Shaping a nanobody against a sigma-70 region 2 protein

The nanobody covers a helical surface where hydrophobic side chains lie among acidic and other polar ones. This surface belongs to the target, an RNA polymerase sigma-70 region 2 domain-containing protein from Enterococcaceae.

Target sequence: MTDEEYLIGLLNRDEEILSELMDTYMKLLWAVGSKYLNHQQGVTIQDIEELVSDVFIRLWKNPKGFNPSKGSLKTYLCMMTRSMALNKMKQTSKDVTVELDDSIKATLTKEESSMDWQSFYQAVMTLEEPTREIIIKRYFYEMKPKEIQEKTGYDSKLIDNKLYQGKKKLQKQFRELGGEIG

Starting nanobody: EVQLVESGGGLVQPGGSLRLSCAASGFSLRYGYGIHWVRRAPGKGEELVARIYAAFDSTYYADSVKGRFTISADISKNTAYLQMNSLRVEDTAVYYCARSFPGSRRPGSLGGLDHWGQGTLVTVSS

All structures here are predicted, and the outcomes are computed from them rather than measured. Numbering runs sequentially along each chain, without an antibody scheme. Every swap is in one of the binder's loops, CDR1, CDR2 or CDR3.

Candidate 1. What does G to R at position 32 in CDR1 do? Prediction: it ranks far lower than the starting design. The glycine backbone hydrogen-bonds to target S53, whereas with arginine the model cannot place the binder reliably. A backbone this close to the helix probably leaves little room for a long side chain.

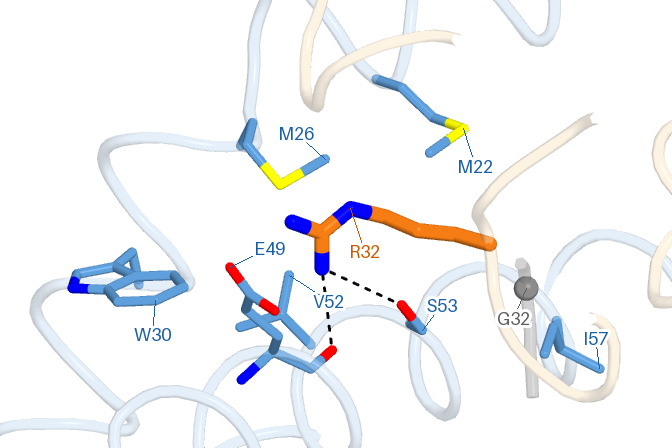
G to R at position 32, with the old residue gray, the new one orange and target residues, including E49 and S53, blue. Dashes in these pictures mark polar contacts in a single prediction; some don't hold up in repeat predictions, and the text doesn't count them.

Candidate 2. How does A to F at position 55 in CDR2 fare? Prediction: the candidate is far less likely to bind, by the model. Alanine rests against target I57, and phenylalanine yields no dependable complex. The ring may be too large for the space a methyl group fills.

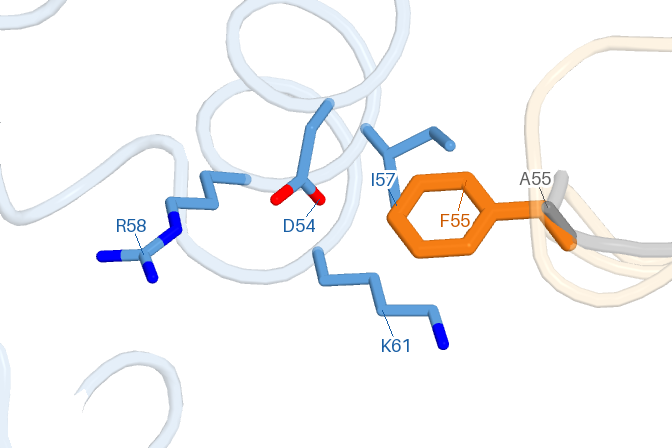
A to F at position 55, overlaid on the earlier pose near target D54, I57, R58 and K61.

Candidate 3. What follows from R to S at position 106 in CDR3? Prediction: the ranking is about level, and arginine stays. Its salt bridge to target D23 gives way to no lasting contact, which suggests that this charge pair adds little.

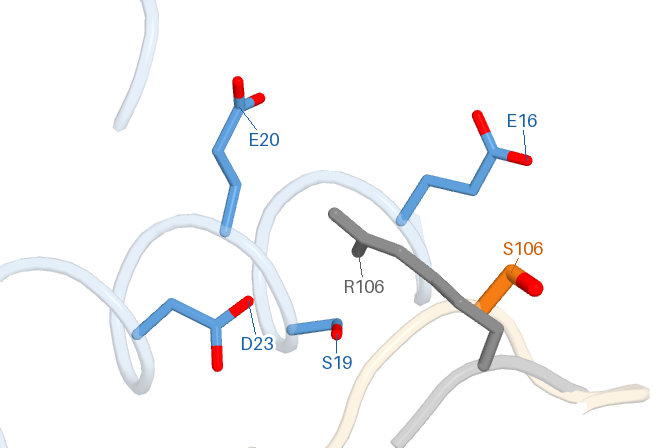
R to S at position 106, near target E16, S19, E20 and D23.

Candidate 4. What about G to E at position 103 in CDR3? Prediction: it ranks far higher and becomes the best design so far. Glycine only grazes target M22, D23 and M26, and glutamate has no steady partner on the target. Elsewhere, binder Y31 gains packing against target D54. The binder may sit a little differently, but the contacts at position 103 do not explain the gain.

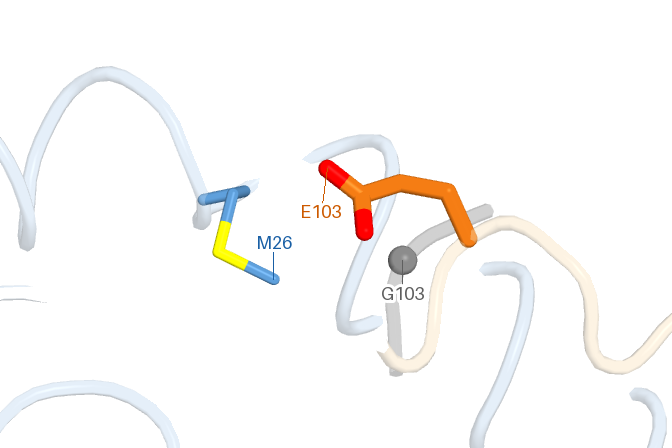
G to E at position 103, beside target M26.

Candidate 5. With E103 carried forward, what does F to A at position 56 in CDR2 do? Prediction: it is expected to diminish binding sharply. The binder's phenylalanine nestles among target L18, M22, F56, I57 and W60, and its backbone hydrogen-bonds to W60. Alanine gives no reliable placement, so the ring appears to be a hydrophobic anchor that a methyl group cannot replace.

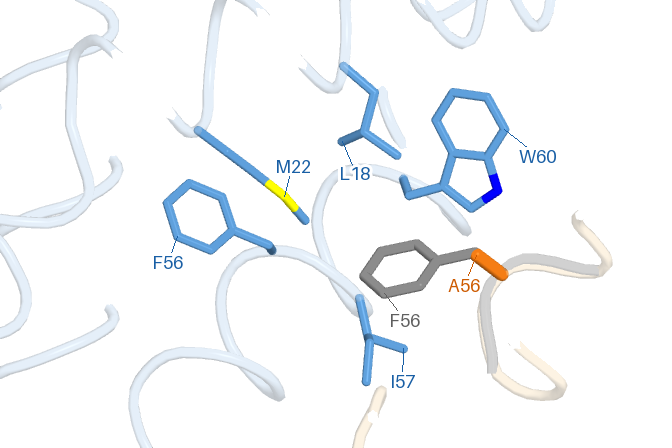
F to A at binder position 56, overlaid on the earlier pose among target L18, M22, F56, I57 and W60.

Candidate 6. Where does F to I at position 27 in CDR1 land? Prediction: far lower than the best design so far. Both residues merely brush target Q46, so the contacts leave the drop unexplained. The ring might support the shape of the loop.

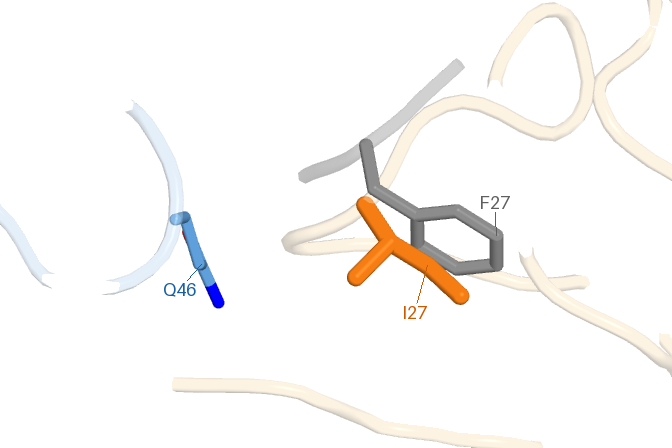
F to I at position 27, beside target Q46.

Candidate 7. What comes of R to F at position 30 in CDR1? Prediction: the model finds binding less likely. Either side chain makes only glancing contact with target I57. The ring gains no real packing, though the cause of the loss is unclear.

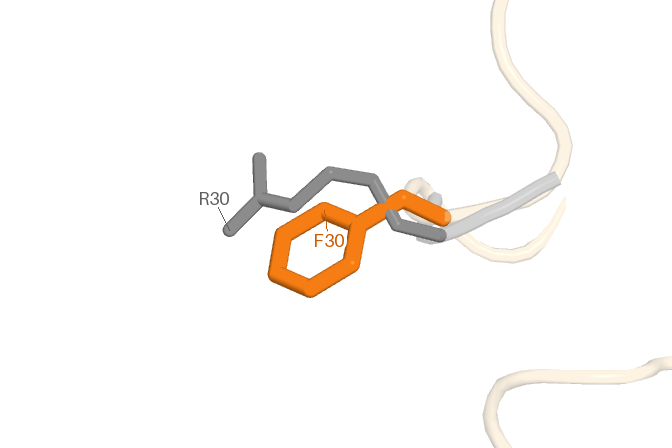
R to F at position 30, with no target residue near enough to draw.

Candidate 8. How does P to M at position 102 in CDR3 fare? Prediction: the swap is expected to boost binding greatly, and it joins E103 in the best design so far. Proline packs against target M22, while methionine also reaches M26, S53 and F56 on the target. Its long, flexible side chain probably fills this largely hydrophobic patch more completely.

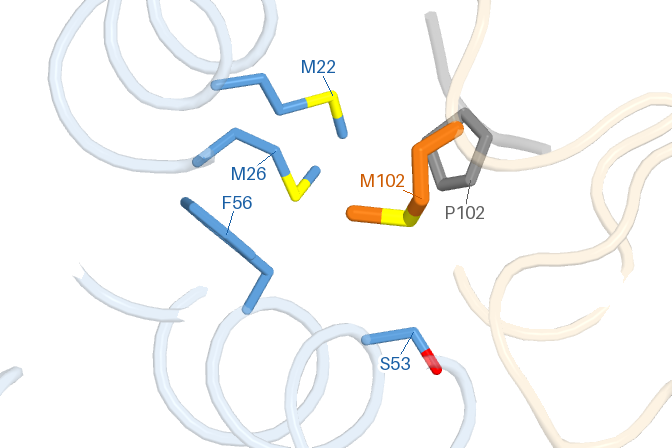
P to M at position 102, among target M22, M26, S53 and F56.

Candidate 9. With M102 and E103 in place, what does Y to N at position 31 in CDR1 do? Prediction: it ranks lower. Tyrosine lies against target E50 and D54. Asparagine keeps the E50 contact and hydrogen-bonds to D54, but that bond apparently cannot make up for the ring's broad surface.

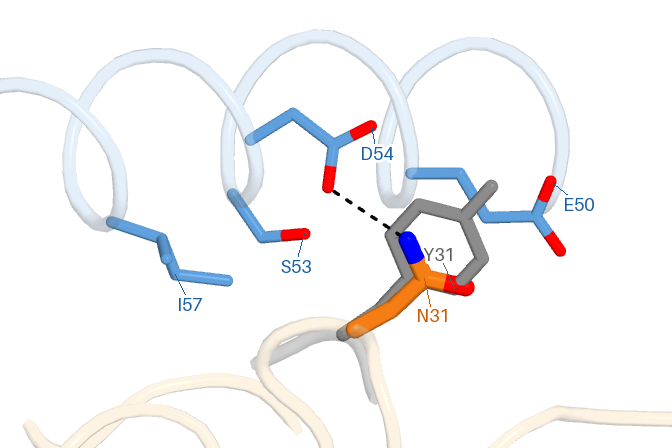
Y to N at position 31, near target E50 and D54.

Candidate 10. And Y to R at position 31? Prediction: binding is less likely, by the model. Arginine preserves tyrosine's packing against target E50 and D54 and forms salt bridges with both. The charges match, yet the cost of shedding water and immobilizing a flexible chain may outweigh their attraction.

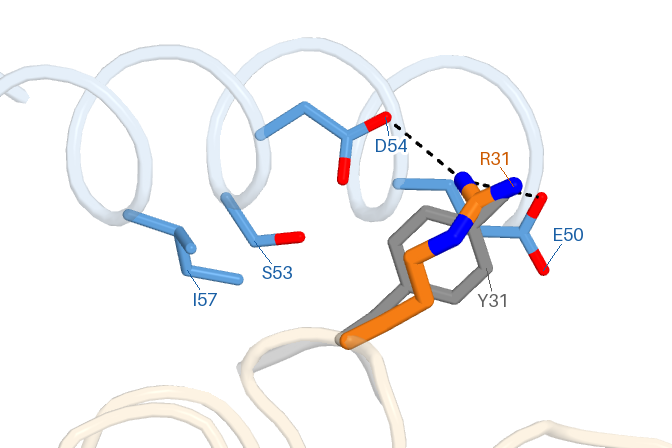
Y to R at position 31, near target E50 and D54.

Candidate 11. What happens with F to Y at position 101 in CDR3? Prediction: the ranking is essentially unchanged, so phenylalanine stays. Both rings contact target M26, E49 and S53. Tyrosine also reaches target W30 and hydrogen-bonds to the backbone of E49 and S53, perhaps only repaying the bonds its hydroxyl would make with water.

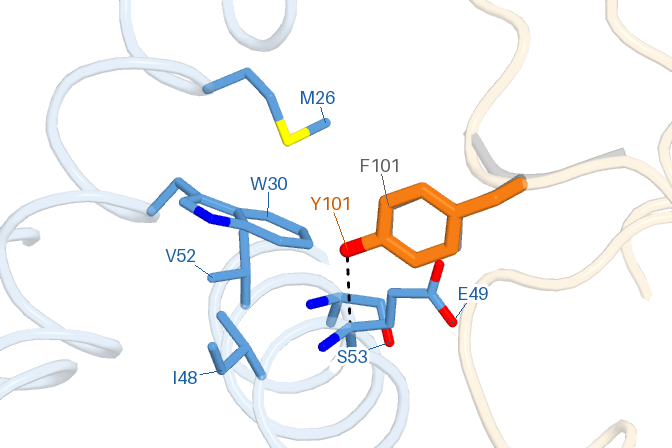
F to Y at position 101, among target M26, W30, E49 and S53.

Candidate 12. How about R to L at position 105 in CDR3? Prediction: modelled binding is about the same, and the swap is not kept. Arginine has no persistent target contact in the best design so far. Leucine leans on target E15 and L18 and makes a backbone hydrogen bond to S19, while binder R106 gains salt bridges to target E16 and D23. These extra contacts bring no clear benefit.

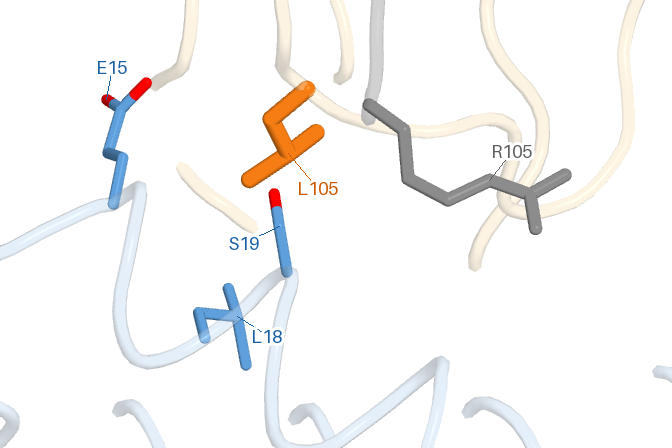
R to L at position 105, with the old binder overlaid on the new pose near target E15, L18 and S19.

Candidate 13. What does Y to H at position 33 in CDR1 bring? Prediction: a lower rank. Both residues pack against target E49 and hydrogen-bond to it, so the contacts do not account for the difference.

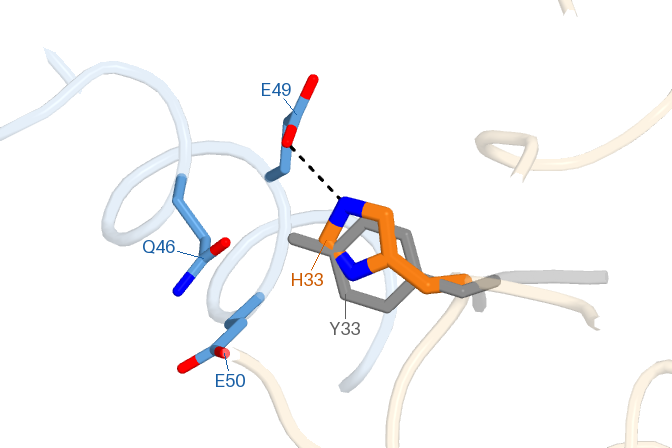
Y to H at position 33, near target Q46, E49 and E50.

Candidate 14. What is the effect of M to F at position 102? Prediction: it diminishes computed binding. The ring meets the same target residues as methionine, M22, M26, S53 and F56, and binder Y31 gains contact with target S53. However, binder F56 loses its backbone hydrogen bond to target W60, and binder F101 loses its packing against target S53. A rigid ring may displace neighbors where methionine bends to fit.

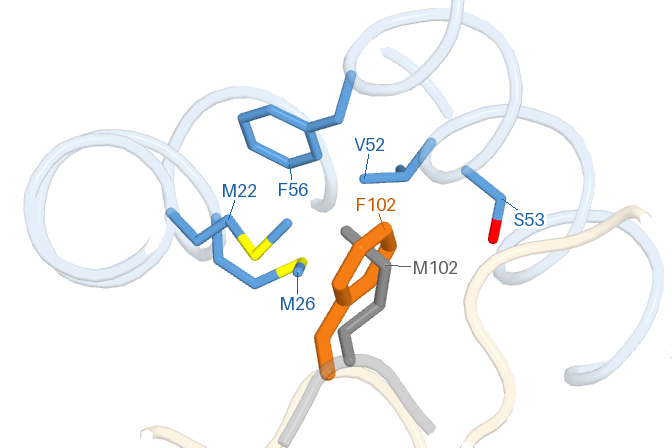
M to F at position 102, among target M22, M26, S53 and F56.

Candidate 15. Where does F to M at position 101 rank? Prediction: far lower. Of the ring's target partners, M26, E49 and S53, methionine retains only E49, although binder Y33 picks up target E50. Since tyrosine is tolerated at position 101, this site seems to need a flat aromatic face.

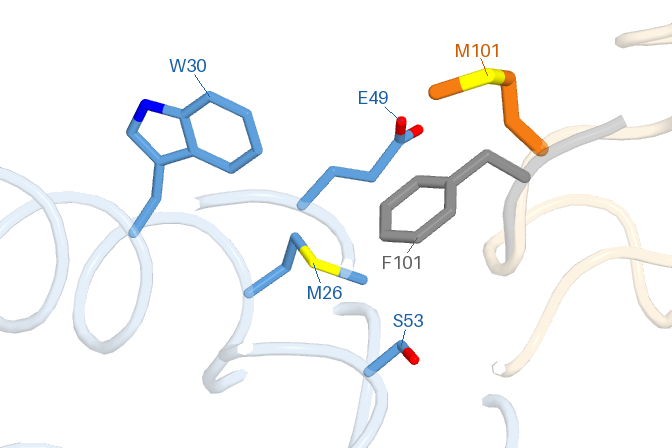
F to M at position 101, near target M26, W30, E49 and S53.

Candidate 16. What results from Y to S at position 31? Prediction: the candidate is less likely to bind, by the model. Tyrosine's packing against target E50 and D54 fades to faint contact with those residues, S53 and I57. Binder F101 gains a contact with target Y121, but serine seems too small to stand in for the ring.

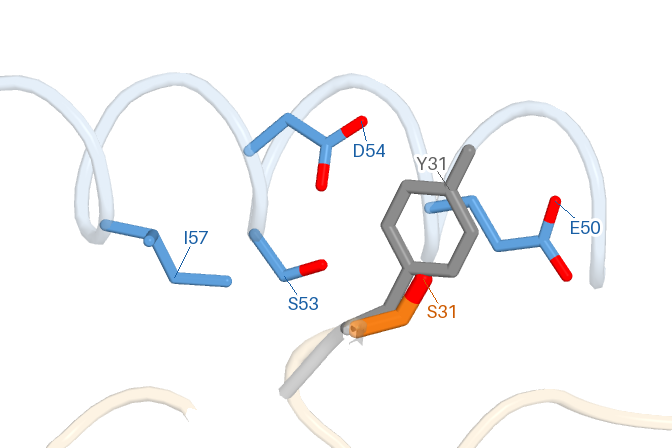
Y to S at position 31, with the old binder overlaid on the new pose near target E50 and D54.

Candidate 17. How does Y to G at position 31 fare? Prediction: it is expected to diminish binding greatly. Glycine gives up the packing against target E50 and D54 and only skims S53 and I57. Having no side chain may also loosen the loop, which would fit a steeper fall than with asparagine, arginine or serine.

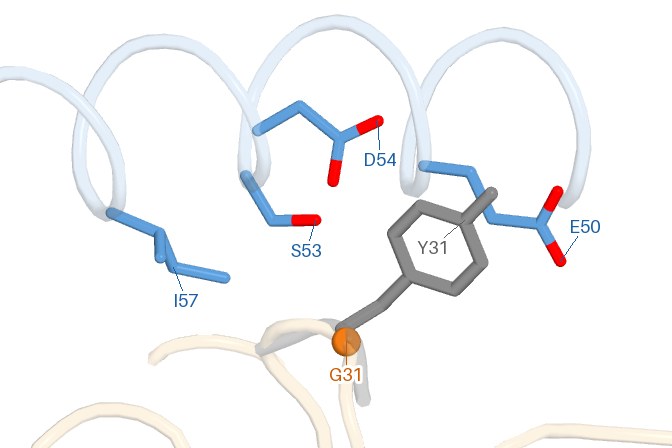
Y to G at position 31, near target E50, S53, D54 and I57.

The best design overall carries P to M at position 102 and G to E at position 103. It ranks far higher than the start, and its interface is predicted with confidence.

Final nanobody: EVQLVESGGGLVQPGGSLRLSCAASGFSLRYGYGIHWVRRAPGKGEELVARIYAAFDSTYYADSVKGRFTISADISKNTAYLQMNSLRVEDTAVYYCARSFMESRRPGSLGGLDHWGQGTLVTVSS

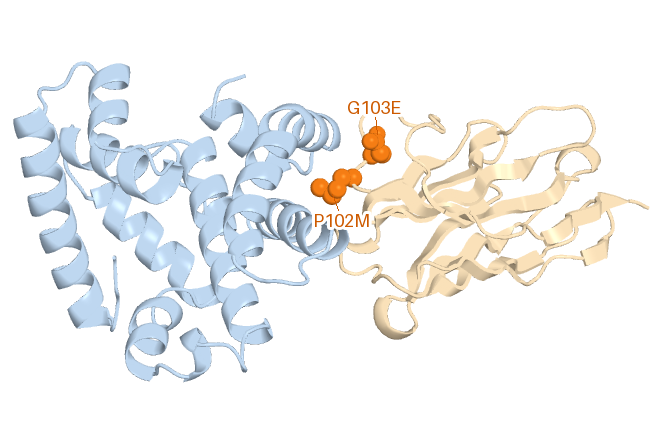
The whole final complex, with the target pale blue, the binder pale orange and the changed side chains, M102 and E103, as orange spheres.

What does this target want from a binder? The predictions favor well-fitted packing: the binder's F56 ring against target L18, F56, I57 and W60, an aromatic residue at position 101, and a flexible methionine at 102 over target M22 and M26. Along the acidic stretch of target E49, E50 and D54, they favor tyrosines at binder positions 31 and 33. They also prefer E103, F27 and R30 in the binder, for reasons the direct contacts do not reveal.

The predictions argue against bulky replacements for binder G32 and A55, and against removing the rings at positions 31, 56 and 101. Binder positions 105 and 106 tolerate the swaps tried, and extra salt bridges or hydrogen bonds alone are no assurance of better predicted binding.